The target is a PIN domain-containing protein from unclassified Theionarchaea.

Target sequence: MASSSSPVLIDTNFVLSCYRFKIPLDEIHQVVEEKHHIMVPENVLAELRNLHLTGSDREGQTVMLLILEKYPTMPLKGPVDRSLLDYAADHPCIICTNDRILRGALKKMGTRVIMVRAQSHLVLD

Starting binder sequence: MRRLSDYEGLSPRERIAAVLADFREIAREYRRRQAGRVSRRSLRRFVRIIAALARRQARGIARVARQ

Predicted structure:
């Protein structure tokens, strides 16, 4: 309950965007000023493994999964968007996503969001 | 895995070395898992992508250290 470090949760489309634009996930540390730790929801990993990717994203899927193995996981289940919204409703956190609908819903709740901007870098809103 | 101690106990130079070592391990594991499953050209391409990510992260650490 008395956690001093904010979890930063990553969604599937954010991972794909970072890979596509060659942005290391650790750049999250450059835009979050408070104590935090990056976590990967288990349902996001499952979704990434099962996506039918095309082109360079298909070829990079293995690289993305290997990179994600370096971060601790969080046992979220069910559809990714709903699980992130439910978690954020009950827990202070930061969510990484490029999905405009999900980002809008999180911001209405007061949850800060990291996204890829200009196909080049990360911003925290 | 990025540990909290990476910021408290390591100089910027040491952080860069740790990042490069982590990405070398990722590249090594990628080669191991994909050998015989993809062409050698594809293997070299993805290893280069991993290296590019490492270099960008190292430059970012150096840039922040100069501020």
């Amino acid at each position: 309950m008395a956690s001093s470090s904010s979890p930063v949760l990553i969604d599937t489309n954010f991972v794909l965007s970072c890979y596509r634009f060659k942005i290391p996930l650790d750049e999250i540390h450059q835009v979050v000023e408070e104590k935090h730790h990056i976590m990967v929801p288990e349902n996001v990993l499952a979704e990434l493994r099962n996506l039918h990717l095309t082109g360079s994203d298909r070829e990079g899927q293995t690289v993305m999964l290997l990179i994600l193995e370096k971060y601790p996981t969080m046992p979220l289940k069910g559809p990714v968007d709903r699980s992130l919204l439910d978690y954020a409703a009950d827990h202070p956190c930061i969510i990484c996503t490029n999905d405009r609908i999900l980002r809008g819903a999180l911001k209405k709740m007061g949850t800060r969001v990291i996204m890829v901007r200009a196909q080049s870098h990360l911003v925290l809103d | 895995m990025r540990r909290l101690s990476d910021y408290e106990g390591l100089s910027p130079r040491e952080r860069i070395a740790a990042v490069l070592a982590d990405f070398r391990e990722i590249a090594r594991e990628y080669r191991r898992r994909q050998a015989g499953r993809v062409s050698r050209r594809s293997l070299r391409r993805f290893v280069r992508i991993i290296a590019a990510l490492a270099r960008r992260q190292a430059r970012g650490i150096a840039r922040v250290a100069r501020q």

All structures and binding effects described here were predicted by computation, and none was measured in a laboratory.

## Variant 1: E29F

E29, in the binder's first helix, rested against the target's L66. With E29F installed, the binder was predicted to be inferior to the starting design, which remained the baseline. The variant could not be placed reliably on the target. Phenylalanine might seem a natural partner for leucine, but its rigid ring may have been too bulky here.

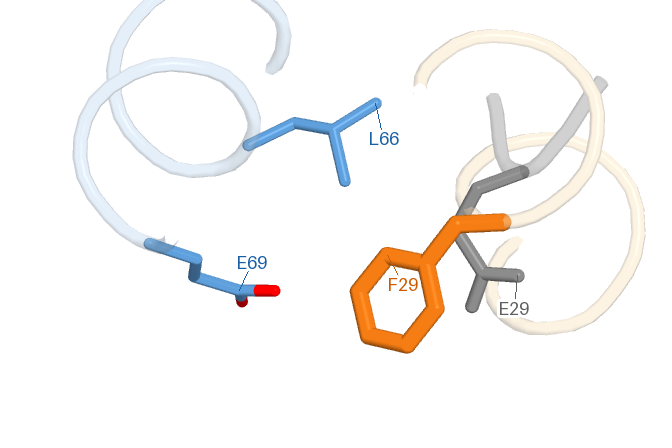
E29F near the target's L66 and E69, with the old side chain in gray, the new one in orange and target residues in blue. These views use one predicted model apiece and draw its polar contacts as dashes; a bond that most other predictions lack is treated as absent in the text.

## Variant 2: I49T

I49, in the binder's second helix, lay against the target's Y19 and K22. Predicted binding after I49T was much stronger, and this became the baseline.

Threonine kept both neighbors. Smaller and more polar than isoleucine, it may better suit a spot bordered by a tyrosine hydroxyl and a lysine amine. Contacts also shifted elsewhere: the binder's R3 reached the target's K70, and its I26 reached L66, while its R33 lost a salt bridge to E69.

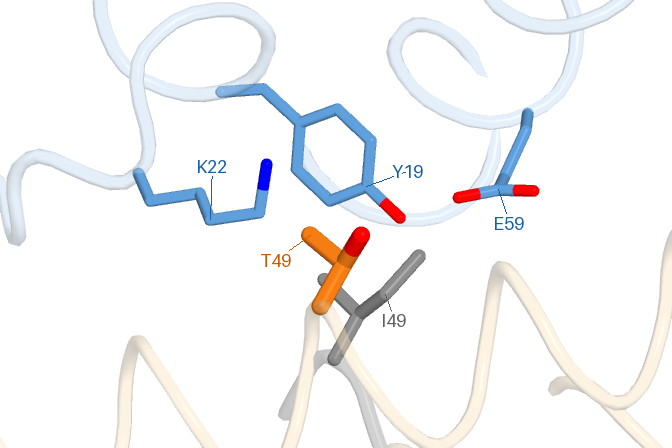
I49T with the target's Y19, K22 and E59.

## Variant 3: E29V and F46Y

The binder's E29 touched the target's L66, and F46, in the second helix, touched E59 and V63. Under E29V and F46Y, the modelled interface became much weaker.

Valine still met L66, while tyrosine left V63 for Y19 and stayed beside E59. The added hydroxyl may have been hard to accommodate, or valine, a poor helix former, may have been responsible.

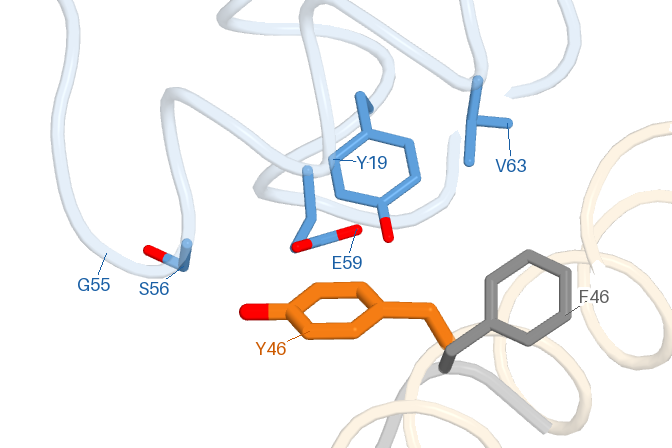
F46Y with the target's Y19, E59 and V63.

## Variant 4: M1S and I50F

M1, at the binder's N-terminus, grazed the target's E69, and I50, in the second helix, grazed V63. The M1S and I50F variant was predicted to bind far worse.

Serine found no lasting partner, while phenylalanine made fuller contact with V63. These contacts do not explain the loss, though the ring could have crowded the space between the helices.

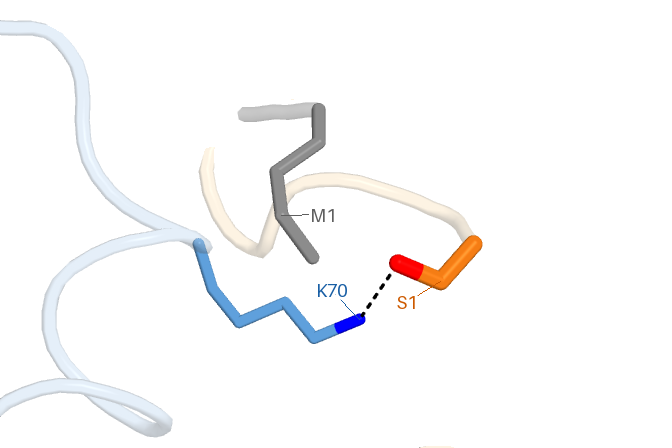
M1S near the target's K70, with the old binder overlaid on the new pose.

## Variant 5: A52E

A52, in the binder's second helix, sat against the target's K22. A52E gave a binder expected to hold about as tightly as the baseline, and it was not kept. Glutamate touched K22 without forming a salt bridge. Opposite charges at a water-exposed edge often contribute little.

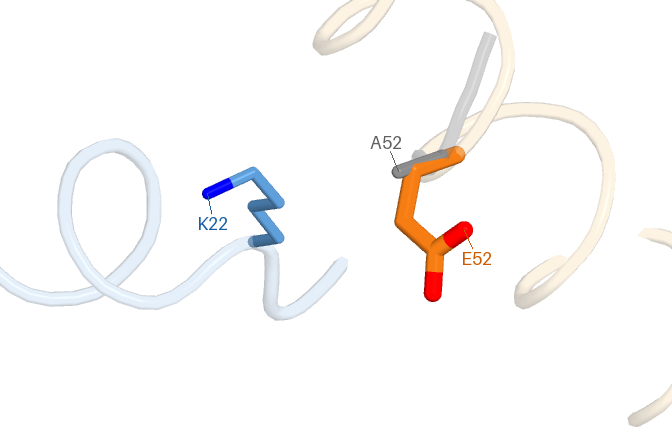
A52E beside the target's K22.

## Variant 6: R2F and Y30E

R2, in the binder's N-terminal loop, brushed the target's K70, while Y30, in the first helix, covered E59, T62 and V63. With R2F and Y30E installed, the binder was predicted to be far inferior.

No dependable binding pose emerged. Y30E is the likelier cause, since it removed a broad ring and put a negative charge near E59, but it was not tested alone.

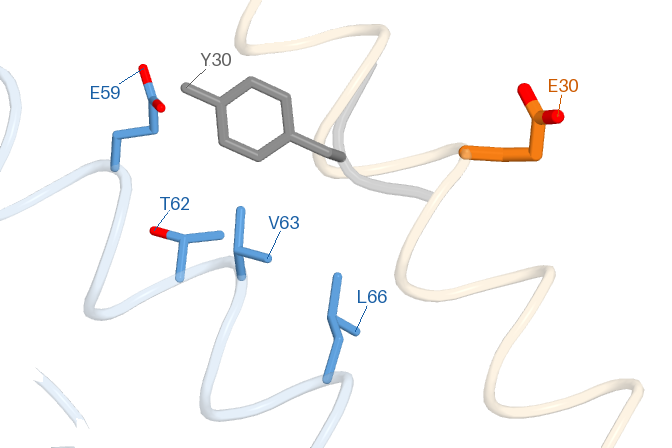
Y30E with the target's E59, T62, V63 and L66, with the variant overlaid on the earlier design's pose.

## Variant 7: R33Y and Q34K

In the binder's first helix, R33 lightly touched the target's L66, and Q34 lightly touched T62. Computed binding after R33Y and Q34K was much weaker. The variant's position on the target became uncertain, and such faint original contacts offer little explanation.

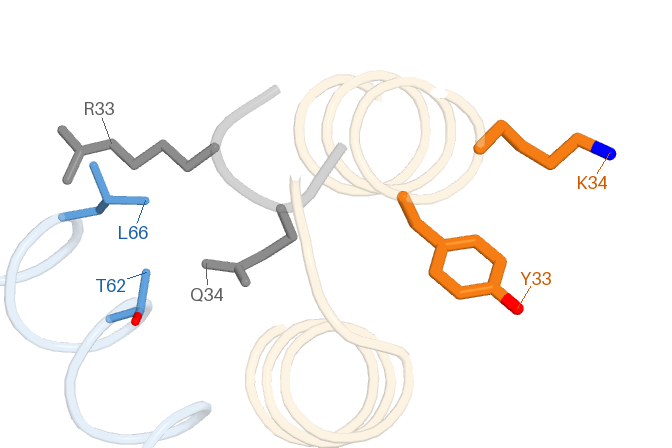
R33Y and Q34K near the target's T62 and L66, with the variant overlaid on the earlier design's pose.

## Variant 8: R56L and G60S

R56, in the binder's second helix, lay along the target's I23 and P24, formed a salt bridge with E27 and hydrogen-bonded to the backbone of K22 and S120. The binder's G60 just reached the target's Q30. Under R56L and G60S, the predicted interface became far weaker.

There was no trustworthy pose. Leucine can supply neither arginine's charge nor its hydrogen bonds, which probably mattered most, although G60S may have contributed.

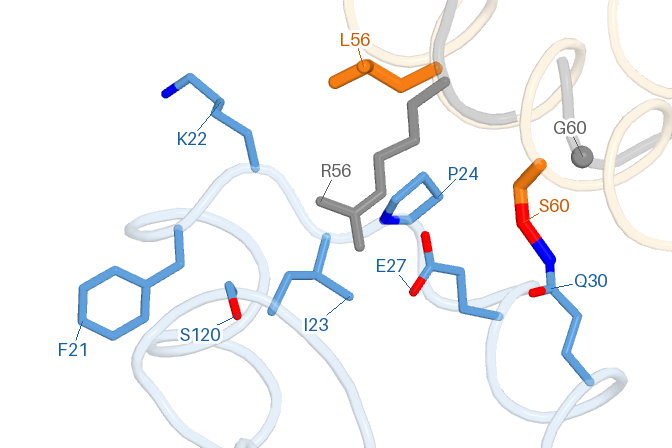
R56L and G60S with the target's K22, I23, P24, E27, Q30 and S120.

## Variant 9: R2Y and Y30F

The binder's R2 skimmed the target's K70, and its Y30 spanned E59, T62 and V63. The R2Y and Y30F variant bound worse, according to the prediction.

The new Y2 had no stable contact. F30 held on to T62 and V63 but lost E59, suggesting that the hydroxyl helped the ring reach that polar edge. Either mutation could account for the decline.

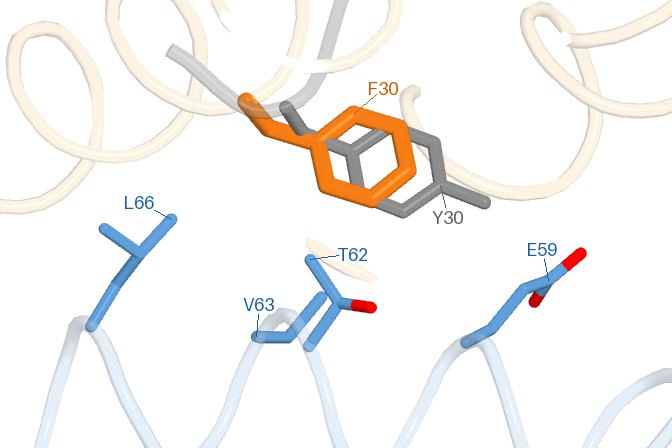
Y30F with the target's E59, T62, V63 and L66.

## Variant 10: R3Q and E29A

R3, in the binder's N-terminal loop, leaned on the target's K70, and the binder's E29 on L66. Together, R3Q and E29A gave a tighter predicted binder, and both entered the baseline.

Q3 moved to a target strand, contacting H37 and I38 and hydrogen-bonding to the I38 backbone. The binder's M1 settled against the target's I67 and Y71, and the R2 backbone bonded to the target's H29. Removing a positive charge near K70 may have let the loop rearrange, while alanine, which favors helices, still reached L66. Their separate contributions are unknown.

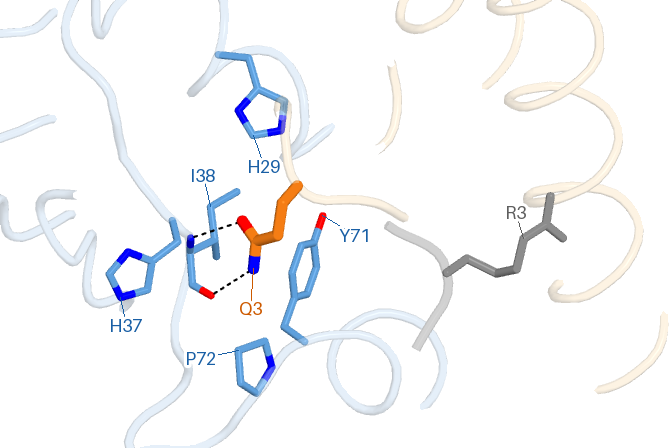
R3Q with the target's H29, H37, I38, Y71 and P72, with the old binder overlaid on the new pose.

## Variant 11: Y30F and R56A

The binder's Y30 still covered the target's E59, T62 and V63, and R56 retained its network around E27. With Y30F and R56A installed, the binder was expected to be far inferior.

F30 touched T62 and L66, having left E59 and V63. A56 reached only P24, with the salt bridge and backbone hydrogen bonds gone. That loss seems the larger one, but Y30F had also appeared in a weaker variant before.

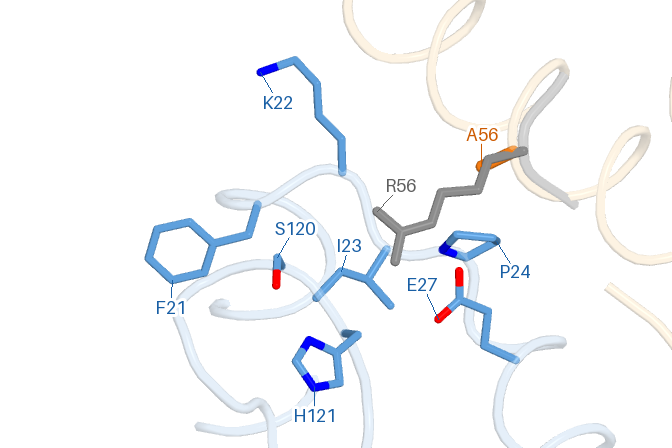
R56A with the target's K22, I23, P24, E27 and S120.

## Variant 12: Q34M and F46A

The binder's Q34 made glancing contact with the target's T62, and its F46 lay against E59 and V63. Modelled binding after Q34M and F46A was stronger, so both were carried forward.

M34 nestled against T62, and A46 touched only E59. The binder's I50 now engaged V63, and its Y30 traded E59 for L66. Removing the ring may have let these neighbors settle onto the target's helix, while methionine offered threonine's methyl group a nonpolar partner. Neither mutation was tested separately.

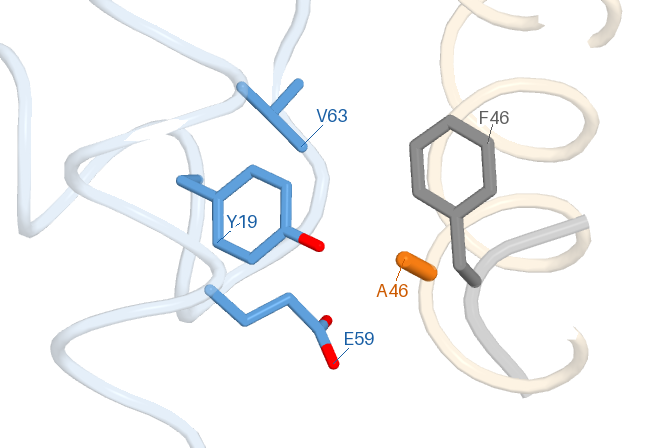
F46A with the target's Y19, E59 and V63.

## Variant 13: I26R and I50M

I26, in the binder's first helix, sat on the target's L66 and I67, and the binder's I50 on V63. Under I26R and I50M, the computed interface became much weaker.

M50 kept V63, but R26 left L66 and brought its positive charge close to the target's K70. The binder's first two residues also lost their backbone hydrogen bonds to the target's D26. Charge repulsion and poorer hydrophobic contact are plausible causes.

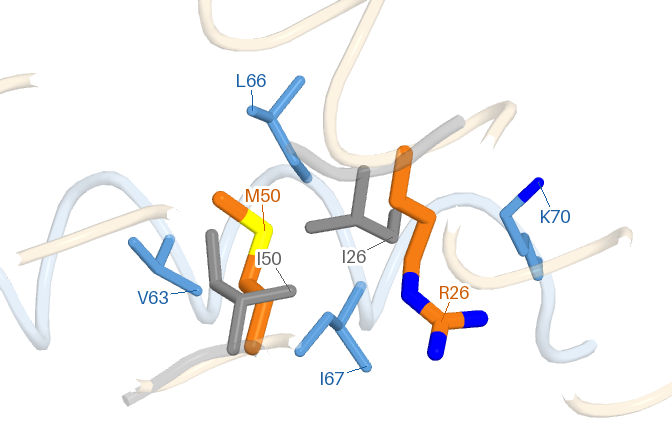
I26R and I50M with the target's V63, L66, I67 and K70.

## Variant 14: F23M and A29R

In the binder's first helix, F23 brushed the target's I67, and A29 touched L66. The F23M and A29R variant was predicted to bind worse.

R29 kept L66 and gained a salt bridge to E69, but M23 had no consistent target contact, and the N-terminal hydrogen bonds to the target's D26 disappeared. The new charge pair apparently could not offset the disruption, whichever mutation caused it.

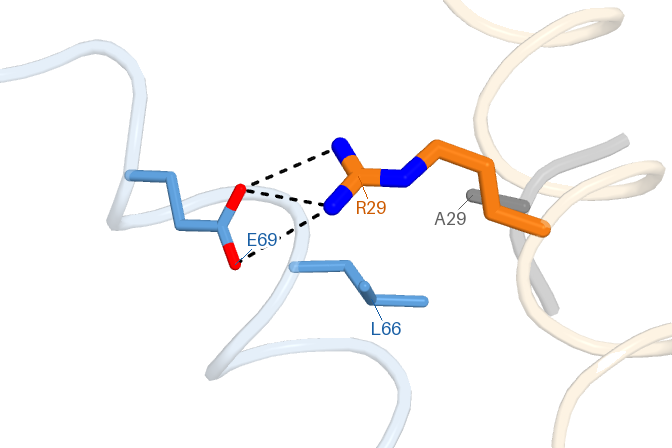
A29R with the target's L66 and E69.

## Variant 15: R45H and R56W

R45, in the binder's second helix, just reached the target's E59, while R56 engaged I23, P24, E27 and the S120 backbone. R45H and R56W produced a far looser binder in the prediction.

H45 made no lasting contact. The pose shifted, placing W56 among the target's C18, Y19, K22, I23, V63, M64 and I67. Tryptophan found a largely hydrophobic home, but seemingly at the cost of arginine's polar bonds and the N-terminal hold on the target's D26.

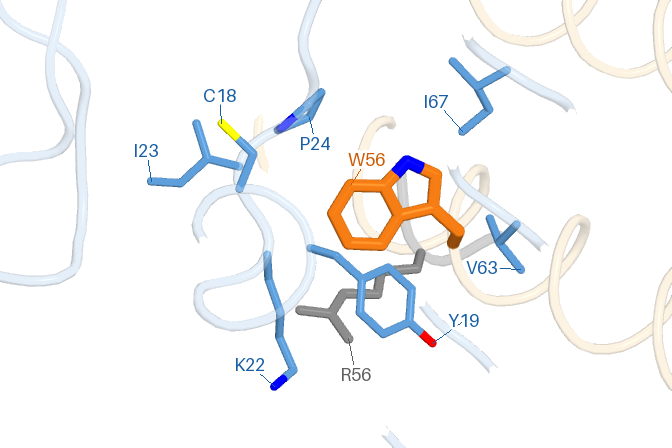
R56W with the target's C18, Y19, K22, I23, V63 and I67, with the old binder overlaid on the new pose.

## Variant 16: R33H and Q57V

The binder's R33 skimmed the target's T62, L66 and E69. Q57, in the second helix, rested on the target's P24 and hydrogen-bonded to D26. With R33H and Q57V installed, the binder was predicted to be much poorer.

Its pose was unresolved. Valine cannot make glutamine's hydrogen bond, but position 33 had also changed in an earlier variant that lost its pose, so both mutations are suspects.

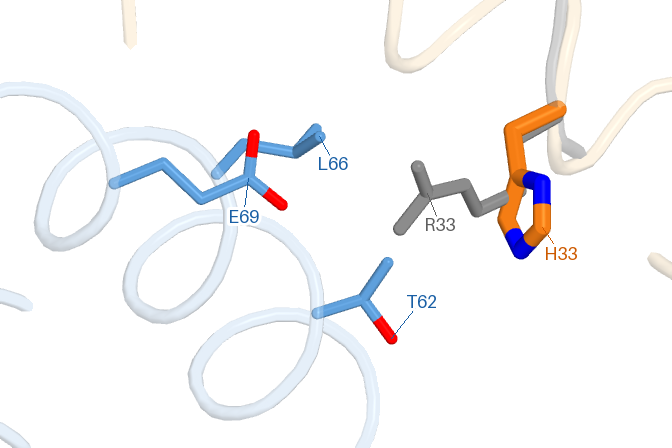
R33H near the target's T62, L66 and E69, with the variant overlaid on the earlier design's pose.

## Variant 17: R45K

The binder's R45 lay at the fringe of the target's E59. Predicted binding after R45K was about the same, and the baseline stood. Lysine formed a salt bridge with E59, but this probably exposed pairing may have gained little over contact with water.

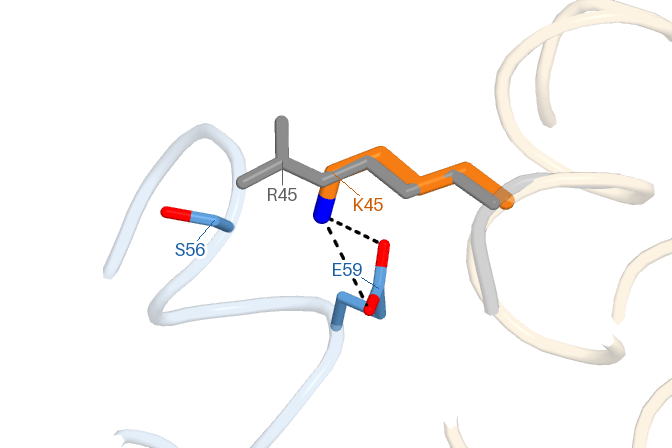
R45K with the target's S56 and E59.

## Variant 18: L4Q and L53M

L4, in the binder's N-terminal loop, touched the target's H29, and L53, in the second helix, touched K22, I23 and P24. Under L4Q and L53M, the modelled interface became neither stronger nor weaker, and neither mutation was kept.

Q4 added contact with the target's H36 and a backbone hydrogen bond to H29, while M53 exchanged I23 for Y19. Both positions may tolerate some variation, or the effects may have cancelled.

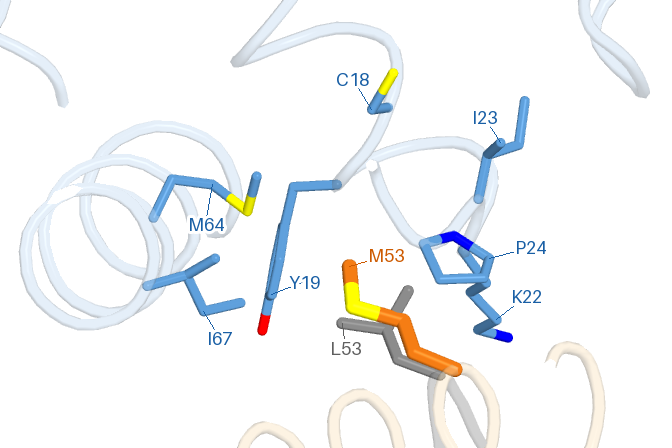
L53M with the target's Y19, K22, I23 and P24.

## What this target wants

The best design was variant 12, carrying R3Q, E29A, Q34M, F46A and I49T. It had a confidently modelled interface and was predicted to bind far better than the starting design.

Final binder sequence: MRQLSDYEGLSPRERIAAVLADFREIARAYRRRMAGRVSRRSLRRAVRTIAALARRQARGIARVARQ

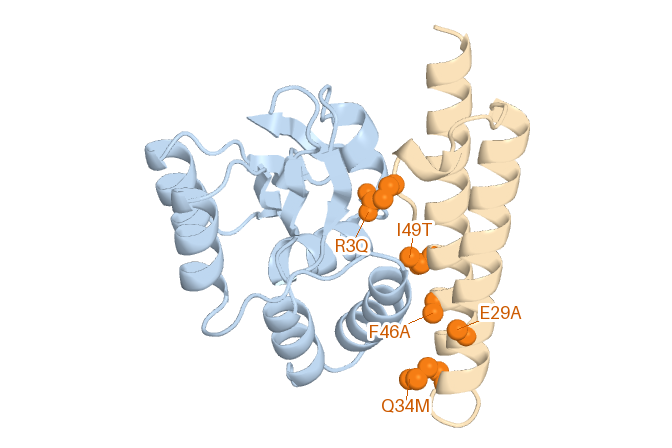
The final complex, with the target in pale blue, the binder in pale orange and side chains that differ from the start as orange spheres.

The predictions favor hydrophobic cover for the target's helix at T62, V63, L66 and I67, supplied by the binder's I26, Y30, M34 and I50. Beside these, they favor small side chains: alanine at binder positions 29 and 46, and threonine at 49, facing the target's Y19 and K22. Only I49T improved predicted binding as a lone mutation, so the other gains belong to pairs.

Around the target's P24, they favor a nonpolar residue at binder position 53, arginine at 56 to engage E27 and the S120 backbone, and glutamine at 57 to bond with D26. Every variant replacing R56 fared far worse, though each carried a second mutation. The binder's N-terminal loop extends the interface, with its backbone bonding to the target's D26 and H29, and Q3 bonding to the I38 backbone.

The predictions argue against bulky rings at binder positions 29 and 50, a positive charge at 26 near the target's K70, and an acid at 30 near E59. They also offer little reason to chase peripheral salt bridges, since new ones to the target's E59 and E69 came with no predicted gain.